Designing a minibinder for a DUF3795 domain-containing protein

How does a small helical protein grip a surface made largely of loops? This site on a DUF3795 domain-containing protein mixes acidic side chains, histidines, arginines and exposed backbone with a few hydrophobic groups. Covering the hydrophobic groups releases water, but any polar group buried along the way needs a new partner.

Target sequence: MAVLSPLCQLKGGCMGCCGHSFTSAIHIRQAINDNTKEFQERKPKTETEFLSFRDCYEAMDLHHGVCRNLVQEKGCFHCPLHPARHNDKDLRINHCDVDYLCPTARSFATWDKKRQDHFLQFIEKQDVDNVTYSIKMDNGEMLKEFTAKDI

Starting binder, 69 residues: GPRRPRRPEELEENRRYMVAHMRDRLAQEGLRFSEEQVARAYARIRERFGGGLSFSQPFALMIYLLLFA

Structure prediction before any mutation:
Amino acid sequence: MAVLSPLCQLKGGCMGCCGHSFTSAIHIRQAINDNTKEFQERKPKTETEFLSFRDCYEAMDLHHGVCRNLVQEKGCFHCPLHPARHNDKDLRINHCDVDYLCPTARSFATWDKKRQDHFLQFIEKQDVDNVTYSIKMDNGEMLKEFTAKDI
Amino acid sequence: GPRRPRRPEELEENRRYMVAHMRDRLAQEGLRFSEEQVARAYARIRERFGGGLSFSQPFALMIYLLLFA
């Protein structure tokens, strides 16, 4: 059963694993707004319609570091092609690098449950929105701040 | 609706993101190459296969090009 990572669900969603080399918060918000407008105009309902939305761009197409398929709904980031939304069928296959983890997510995956839970609690205490959260996960600042607190 | 045409600067921007992504993905596997090395390998893949590549094939080919070419 396909499930969303807990890292992807905090603070209105992390896009660090769905993007790369983010330029600025303003540019990221612009890119997400454009994607979301396109998604809302198309309103895909069937698998064929979701694939049509996906195939508007080539595989791995980024704008300002943001995947063209990433959208915002009710203040939260998500990929509308994720298998959790399609009865375990992964509509991202051959269109994005589904195995990519940002540096912070890579470190998180190596930790035991206790350290993972402490990190999640640390994130929940931060006063950041989803864009800032995503930037700090991608560039390693969240991890550095977490390890500095342990000292 | 129809595909949005990309301007030349957007094509170059996306090439830079793809190179950076491939570099980081290689590092995830313990393989470290310079930006220039990865950019050259990516250019060979694009030239050989053109547009429309799926992702999984370019990453495997990238590894072969960097290790064996």
């Amino acid at each position: 059963m396909a499930v969303l990572s807990p890292l992807c669900q905090l603070k209105g969603g992390c896009m660090g694993c769905c993007g790369h080399s983010f330029t600025s918060a303003i540019h990221i918000r612009q890119a997400i707004n454009d994607n979301t407008k396109e998604f809302q105009e198309r309103k895909p309902k069937t698998e064929t319609e979701f694939l049509s939305f996906r195939d508007c761009y080539e595989a791995m197409d980024l704008h300002h570091g943001v995947c063209r398929n990433l959208v915002q709904e009710k203040g939260c980031f998500h990929c509308p092609l994720h298998p959790a939304r399609h009865n375990d069928k992964d509509l991202r296959i051959n269109h994005c690098d589904v195995d990519y983890l940002c540096p912070t997510a890579r470190s998180f995956a190596t930790w035991d449950k206790k350290r993972q839970d402490h990190f999640l609690q640390f994130i929940e205490k931060q006063d950041v929105d989803n864009v800032t959260y995503s930037i700090k996960m991608d560039n390693g600042e969240m991890l550095k701040e977490f390890t500095a607190k342990d000292i | 609706g129809p595909r949005r045409p990309r301007r030349p600067e957007e094509l170059e921007e996306n090439r830079r993101y793809m190179v950076a992504h491939m570099r980081d993905r290689l590092a995830q596997e313990g393989l470290r190459f310079s930006e220039e090395q990865v950019a050259r390998a990516y250019a060979r893949i694009r030239e050989r296969f053109g547009g429309g590549l799926s992702f999984s094939q370019p990453f495997a080919l990238m590894i072969y090009l960097l290790l064996f070419a």

Every structure and outcome here comes from a computational model, so the effects are plausible but untested predictions. Each step makes one or more replacements in the incumbent, the best design so far, and is judged against it.

Step 1. Would you expect P2W, M18R and H21M to help the binder engage the target? Binder Pro2 has no steady contact, Met18 rests on target Met60, and His21 touches target Met60, Asp97 and Tyr100, hydrogen-bonding to the aspartate. Prediction: No, they should hinder engagement. The model cannot place this variant reliably. Losing the bond to Asp97 may contribute, but the replacements cannot be judged separately.

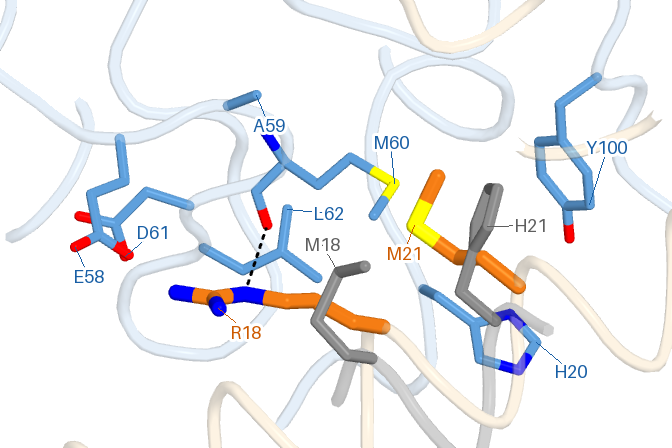
H21M and M18R near target Glu58, Met60 and Tyr100, with old side chains gray, new ones orange and target residues blue. Only one of the repeated predictions is pictured each time, with dashes for its possible hydrogen bonds; some don't hold up in repeat predictions, and the text doesn't count them.

Step 2. What happens to binding with P2T, Y17K and R25Y? Binder Pro2 is free, Tyr17 lies against target Ser21, Leu62, His64 and Gly65, and Arg25 touches target Tyr100 and forms a salt bridge with Asp97. Prediction: Binding probably deteriorates. No dependable pose emerges. Giving up both a well-seated ring and a charge pair is a plausible cause.

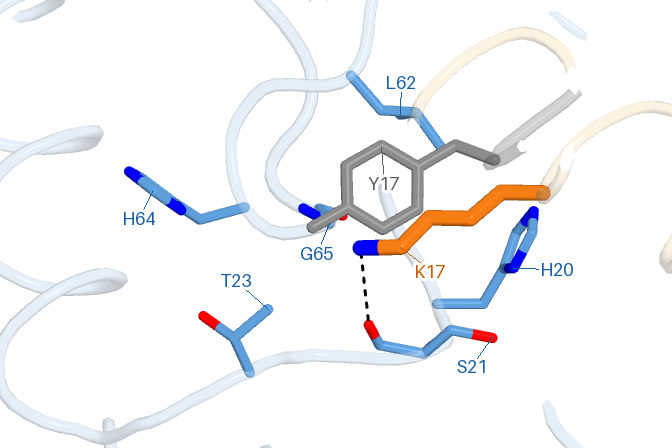
Y17K near target Ser21, Leu62, His64 and Gly65.

Step 3. Does Y17H alone make the binder less sticky? Besides packing against the target, binder Tyr17 hydrogen-bonds to the backbone of target Gly65. Prediction: No, about equally sticky, and the incumbent stays. The smaller ring may be an adequate substitute, but the pose is too uncertain to say what it touches.

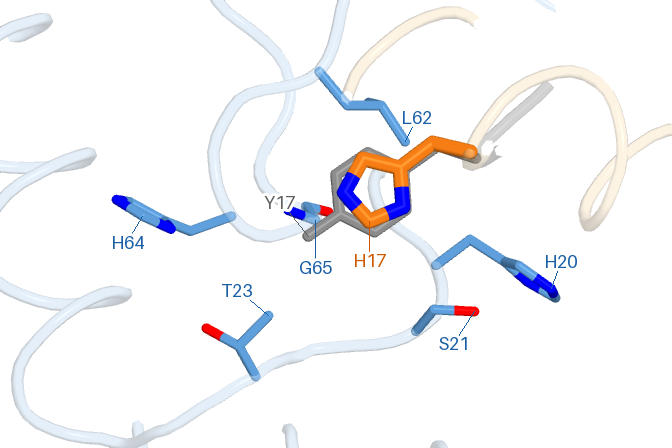
Y17H near target His20, Ser21, His64 and Gly65.

Step 4. Would you call the D24I variant a stronger or weaker binder? Binder Asp24 hydrogen-bonds to target Tyr100 and pairs with target Arg106. Prediction: Stronger, and this becomes the incumbent. Ile24 packs against target His20 and Tyr100, while binder Glu13 gains a hydrogen bond to target His63. Covering those rings with hydrocarbon apparently outweighs the lost salt bridge, perhaps because exposed charge pairs compete with water.

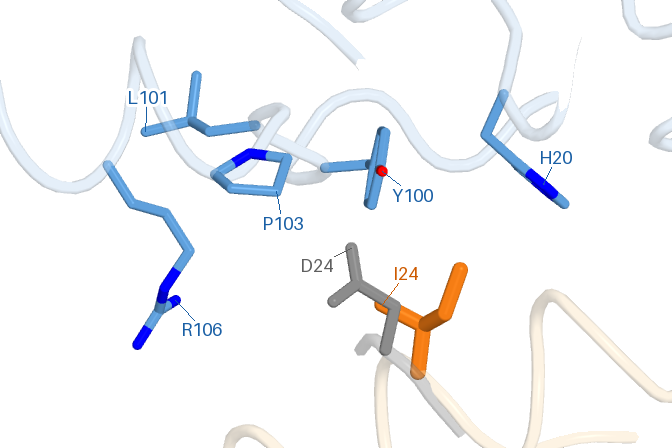
D24I near target His20, Tyr100 and Arg106.

Step 5. What do N14D and S54V do to affinity? Binder Asn14 hydrogen-bonds to target Asp61, and binder Ser54 touches target Asn94. Prediction: They lower it sharply. The model finds no convincing complex. Turning an amide donor into a carboxylate beside Asp61 should create repulsion, although the valine may share the blame.

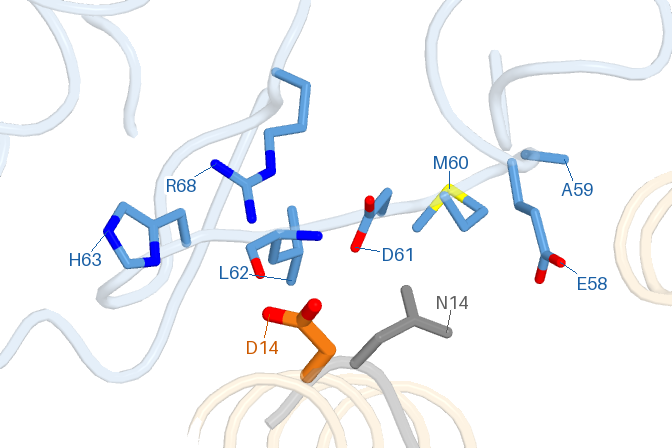
N14D near target Asp61, Leu62 and Arg68.

Step 6. Tighter or looser binding after R6V and E10D? Binder Arg6 lies on target Tyr57 and pairs with Asp61, while binder Glu10 only grazes target Arg68. Prediction: Looser. Val6 holds no steady contact, and Asp10 merely brushes target His63 and Arg68. The lost salt bridge is the likelier cause, since valine has neither arginine's reach nor its charge.

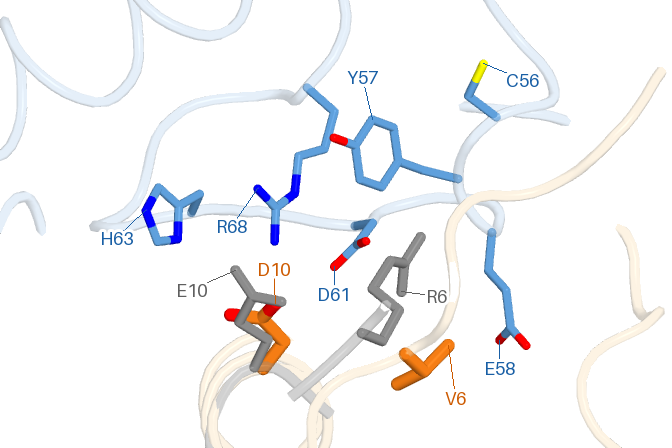
R6V and E10D near target Tyr57, Asp61, His63 and Arg68.

Step 7. Should E13R, Y17R and F55L help engagement? Binder Glu13 hydrogen-bonds to target His63 and the His64 backbone, Tyr17 bonds to the target backbone at Ser21 and Gly65, and Phe55 rests on target Met60 and Asp97. Prediction: No, they should hinder it severely. No reliable pose remains. Arginine cannot accept hydrogen bonds as glutamate does, which offers one explanation among several.

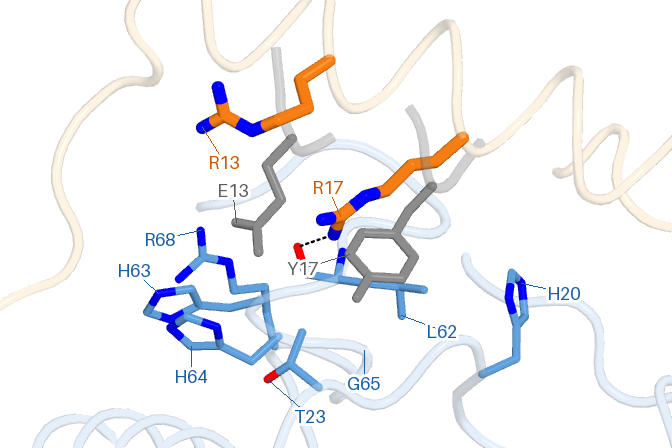
Y17R and E13R near target His20, His63, His64 and Gly65.

Step 8. What happens to binding with Y17H, H21K and P58F? Binder Tyr17 sits among target His20, Ser21, Leu62, His64 and Gly65. Binder His21 hydrogen-bonds to target His20 and Asp97, and binder Pro58 makes no lasting contact. Prediction: Binding probably improves, and all three carry forward. His17 bonds to the target backbone at His20, Ser21 and Gly65, and to the Ser21 side chain. Lys21 lies along target His20 and Tyr100, and Phe58 reaches target Met60. Y17H alone was neutral in an earlier incumbent, so the gain may depend on its companions.

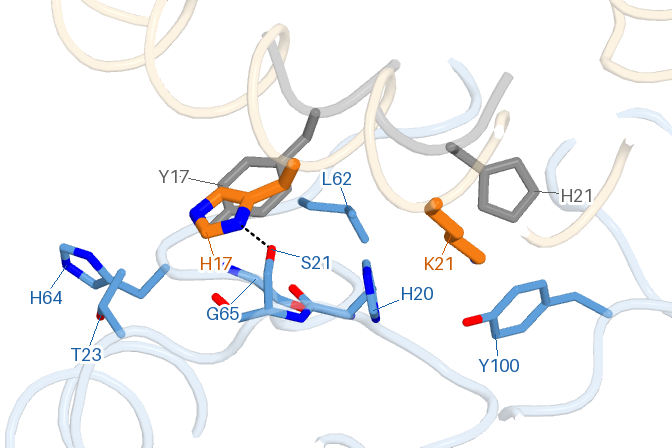
Y17H and H21K near target His20, Ser21, Gly65 and Tyr100.

Step 9. Do H17Y and K21M make the binder less sticky? Binder His17 holds the hydrogen bonds just described, and Lys21 packs on target His20 and Tyr100. Prediction: Yes, far less sticky. The model loses track of the pose. Tyrosine served at position 17 before, whereas Met21 also appears in the setback of step 1. That suggests a need for polarity at 21, without isolating it.

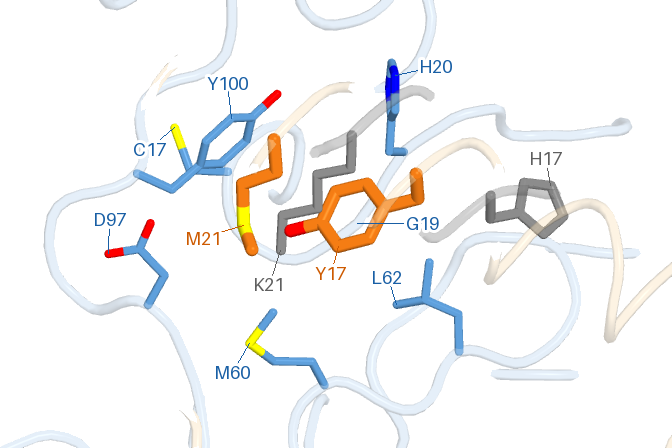
H17Y and K21M near target His20, Met60, Asp97 and Tyr100.

Step 10. Stronger or weaker with I24K and L53N? Binder Ile24 nestles against target His20, Tyr100 and Pro103, while Leu53 skims target Ala59 and Met60. Prediction: Much weaker. There is no trustworthy pose to inspect. A charge on that ring-lined patch would fit the lesson of step 4, though losing Leu53 might also unsettle the binder's own fold.

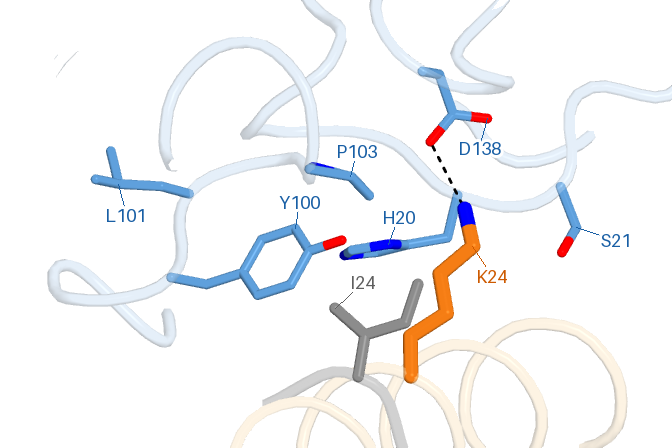
I24K near target His20, Tyr100 and Pro103.

Step 11. What do E10P, I24F and F55I do to affinity? Binder Glu10 grazes target His63, Ile24 covers target His20, Tyr100 and Pro103, and Phe55 contacts target Met60, Asn94, Cys96 and Asp97. Prediction: They leave it about unchanged, and are not kept. The pose shifts: Pro10 meets target Glu58, and binder Arg6 loses target Asp61 as Arg7 pairs with target Asp55. Phe24 and Ile55 cover much the same patches as before, suggesting that both sites accept different hydrophobic shapes.

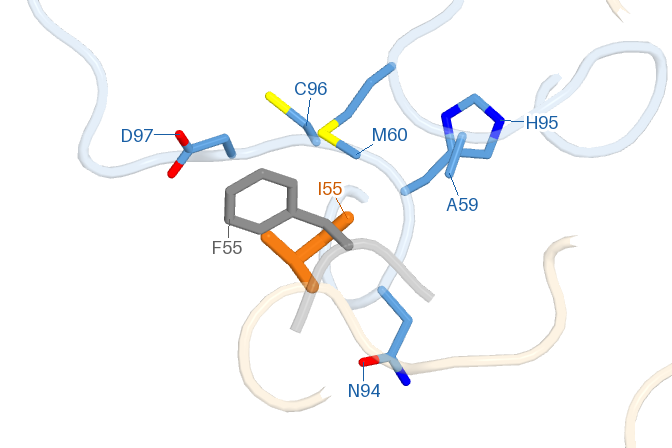
F55I near target Met60, Asn94, Cys96 and Asp97.

Step 12. Tighter or looser after E29D? Binder Glu29 has no steady partner on the target. Prediction: Neither, really, so glutamate stays. Asp29 has no partner either. Keeping the same charge away from the interface presumably gives the target little to respond to.

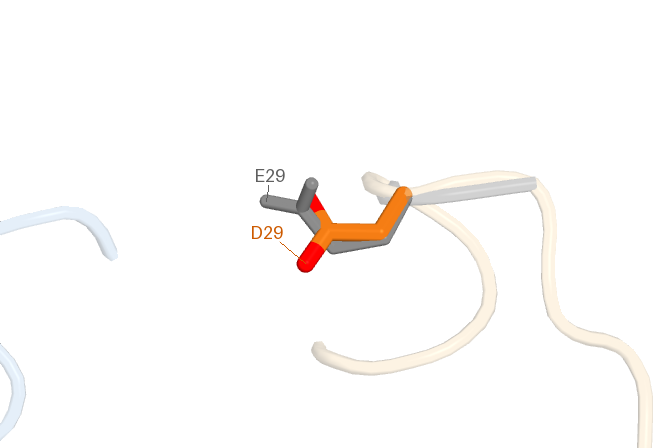
E29D, with no target residue close enough to be drawn.

Step 13. Would you expect E13D and A20P to help? Binder Glu13 hydrogen-bonds to both the side chain and backbone of target His64, and binder Ala20 barely reaches target His20. Prediction: Yes, they should help, and both join the incumbent. Asp13 keeps only the backbone bond, while Pro20 packs against target His20. Proline often strains a helix, but the added packing may compensate here. Neither replacement is tested alone.

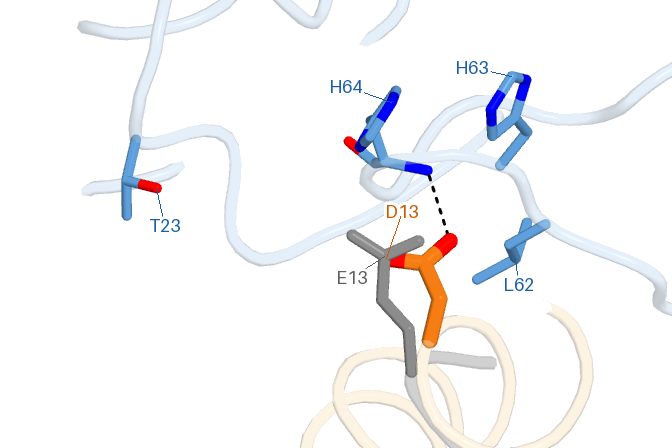
E13D near target Leu62, His63 and His64.

Step 14. What happens to binding with F55T? Binder Phe55 touches target Met60, Asn94, Cys96 and Asp97, and shares a backbone hydrogen bond with Asn94. Prediction: Binding probably stays level, and phenylalanine is retained. Thr55 keeps those contacts and adds hydrogen bonds to the target backbone from Asn94 to Cys96. These may offset its smaller hydrophobic surface.

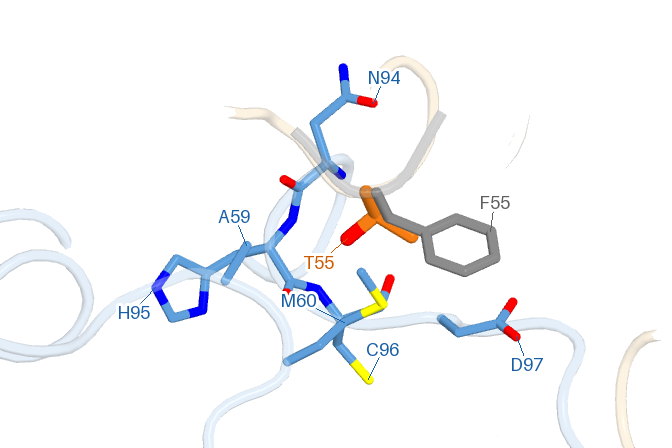
F55T near target Met60, Asn94, His95 and Cys96.

Step 15. Does F55E make the binder less sticky? Again the ring of binder Phe55 lies between target Met60 and the loop carrying Asp97. Prediction: Yes, less sticky. Glu55 finds backbone hydrogen bonds but brings its negative charge close to target Asp97. Since threonine is tolerated, charge is a likelier problem than polarity or the missing ring.

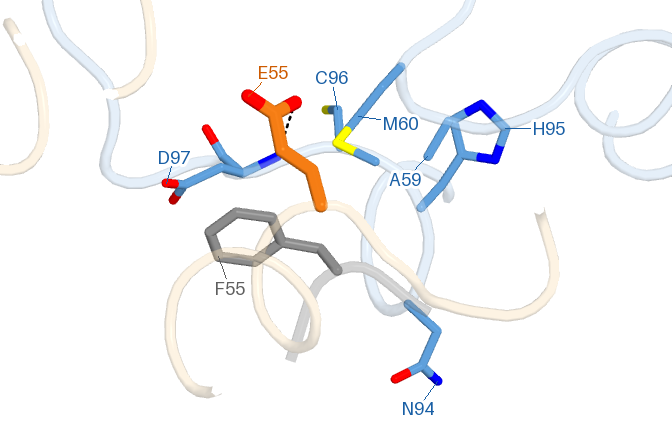
F55E near target Met60, Cys96 and Asp97.

Step 16. Stronger or weaker with D13R and S54H? Binder Asp13 bonds to the backbone of target His64, and Ser54 touches target Asn94. Prediction: Much weaker. His54 still touches Asn94, but Arg13 has no steady partner, and the binder's N-terminal loop loses bonds to target Ser52 and Cys56. As in step 7, suspicion falls on the charge reversal at position 13, though it is never tried alone.

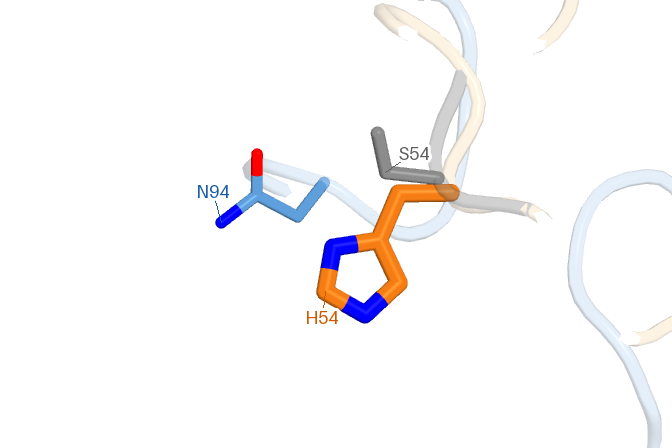
S54H beside target Asn94.

Step 17. What does E10A do to affinity? Binder Glu10 makes only glancing contact with target Arg68. Prediction: It lowers it. Ala10 has no steady contact, and binder Arg4 slips off target Tyr57 while Arg6 gains a salt bridge to target Glu58. These contacts do not clearly explain the decline.

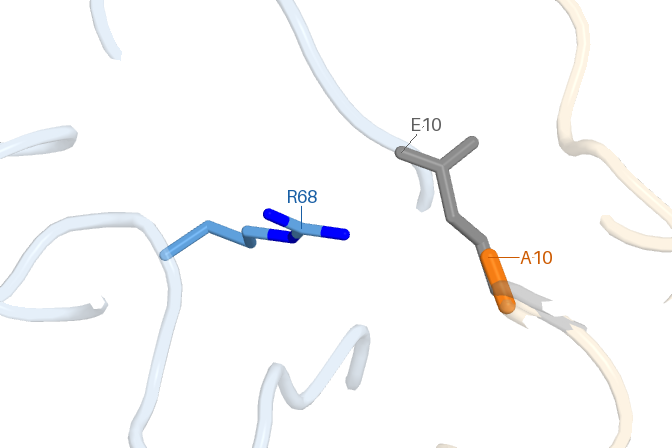
E10A near target Arg68.

Step 18. Tighter or looser after S54Q? Binder Ser54 sits in a loop against target Asn94. Prediction: Neither, really, and serine remains. Gln54 touches the same residue and nothing else changes, so the extra length seems to find no new partner.

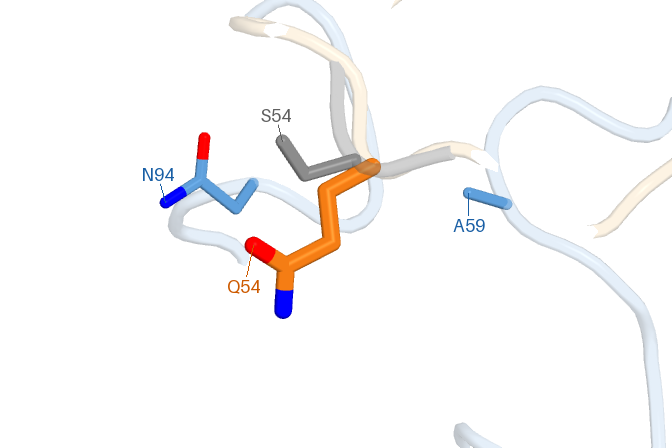
S54Q near target Ala59 and Asn94.

Step 19. Would you expect M18R alone to help? Binder Met18 packs against target Met60 and Leu62. Prediction: Yes, it should help, and it is kept. Arg18 preserves that packing, adds a salt bridge to target Glu58 and hydrogen-bonds to the Met60 backbone. Its stem apparently does methionine's job while its tip reaches polar partners. The same replacement appears in step 1, where its companions or the earlier background may have masked any benefit.

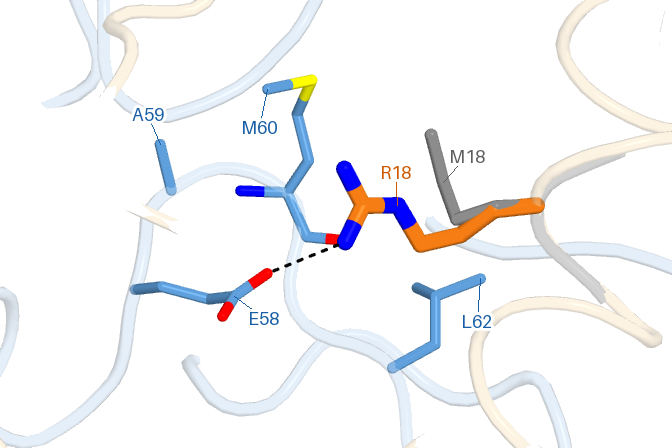
M18R near target Glu58, Met60 and Leu62.

The best design overall carries E13D, Y17H, M18R, A20P, H21K, D24I and P58F. It is predicted to bind far better than the starting binder, with a confidently modelled interface.

Final sequence: GPRRPRRPEELEDNRRHRVPKMRIRLAQEGLRFSEEQVARAYARIRERFGGGLSFSQFFALMIYLLLFA

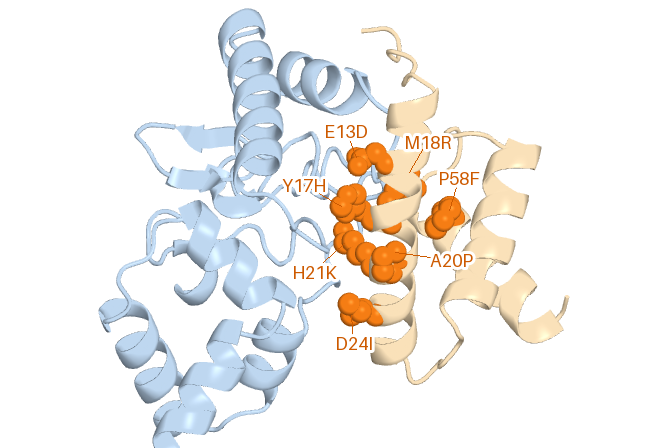
The whole final complex, with the target pale blue, the binder pale orange and side chains that differ from the start as orange spheres.

So what does this target want? The predictions favor a first helix that carries most of the interface. The clearest evidence supports a hydrophobic residue at binder position 24, against target His20, Tyr100 and Pro103, and arginine at 18, spanning target Met60, Leu62 and Glu58. Favored as parts of combinations are a short acid at 13 for the target His64 backbone, histidine at 17 for the backbone around target Ser21 and Gly65, proline at 20 and lysine at 21 against target His20, and phenylalanine at 58 against target Met60.

The models also retain partners for the target's acids: binder Arg6 and Asn14 for Asp61, Arg46 for Glu58, and Arg25 for Asp97 and Asp99. Binder position 55 appears to need an uncharged side chain, with phenylalanine and threonine serving about equally.

They disfavor glutamate at binder position 55 and alanine at 10. Less certainly, because these changes come with others, they warn against valine at 6, arginine at 13, an acid at 14, long basic side chains at 17, methionine at 21 and lysine at 24.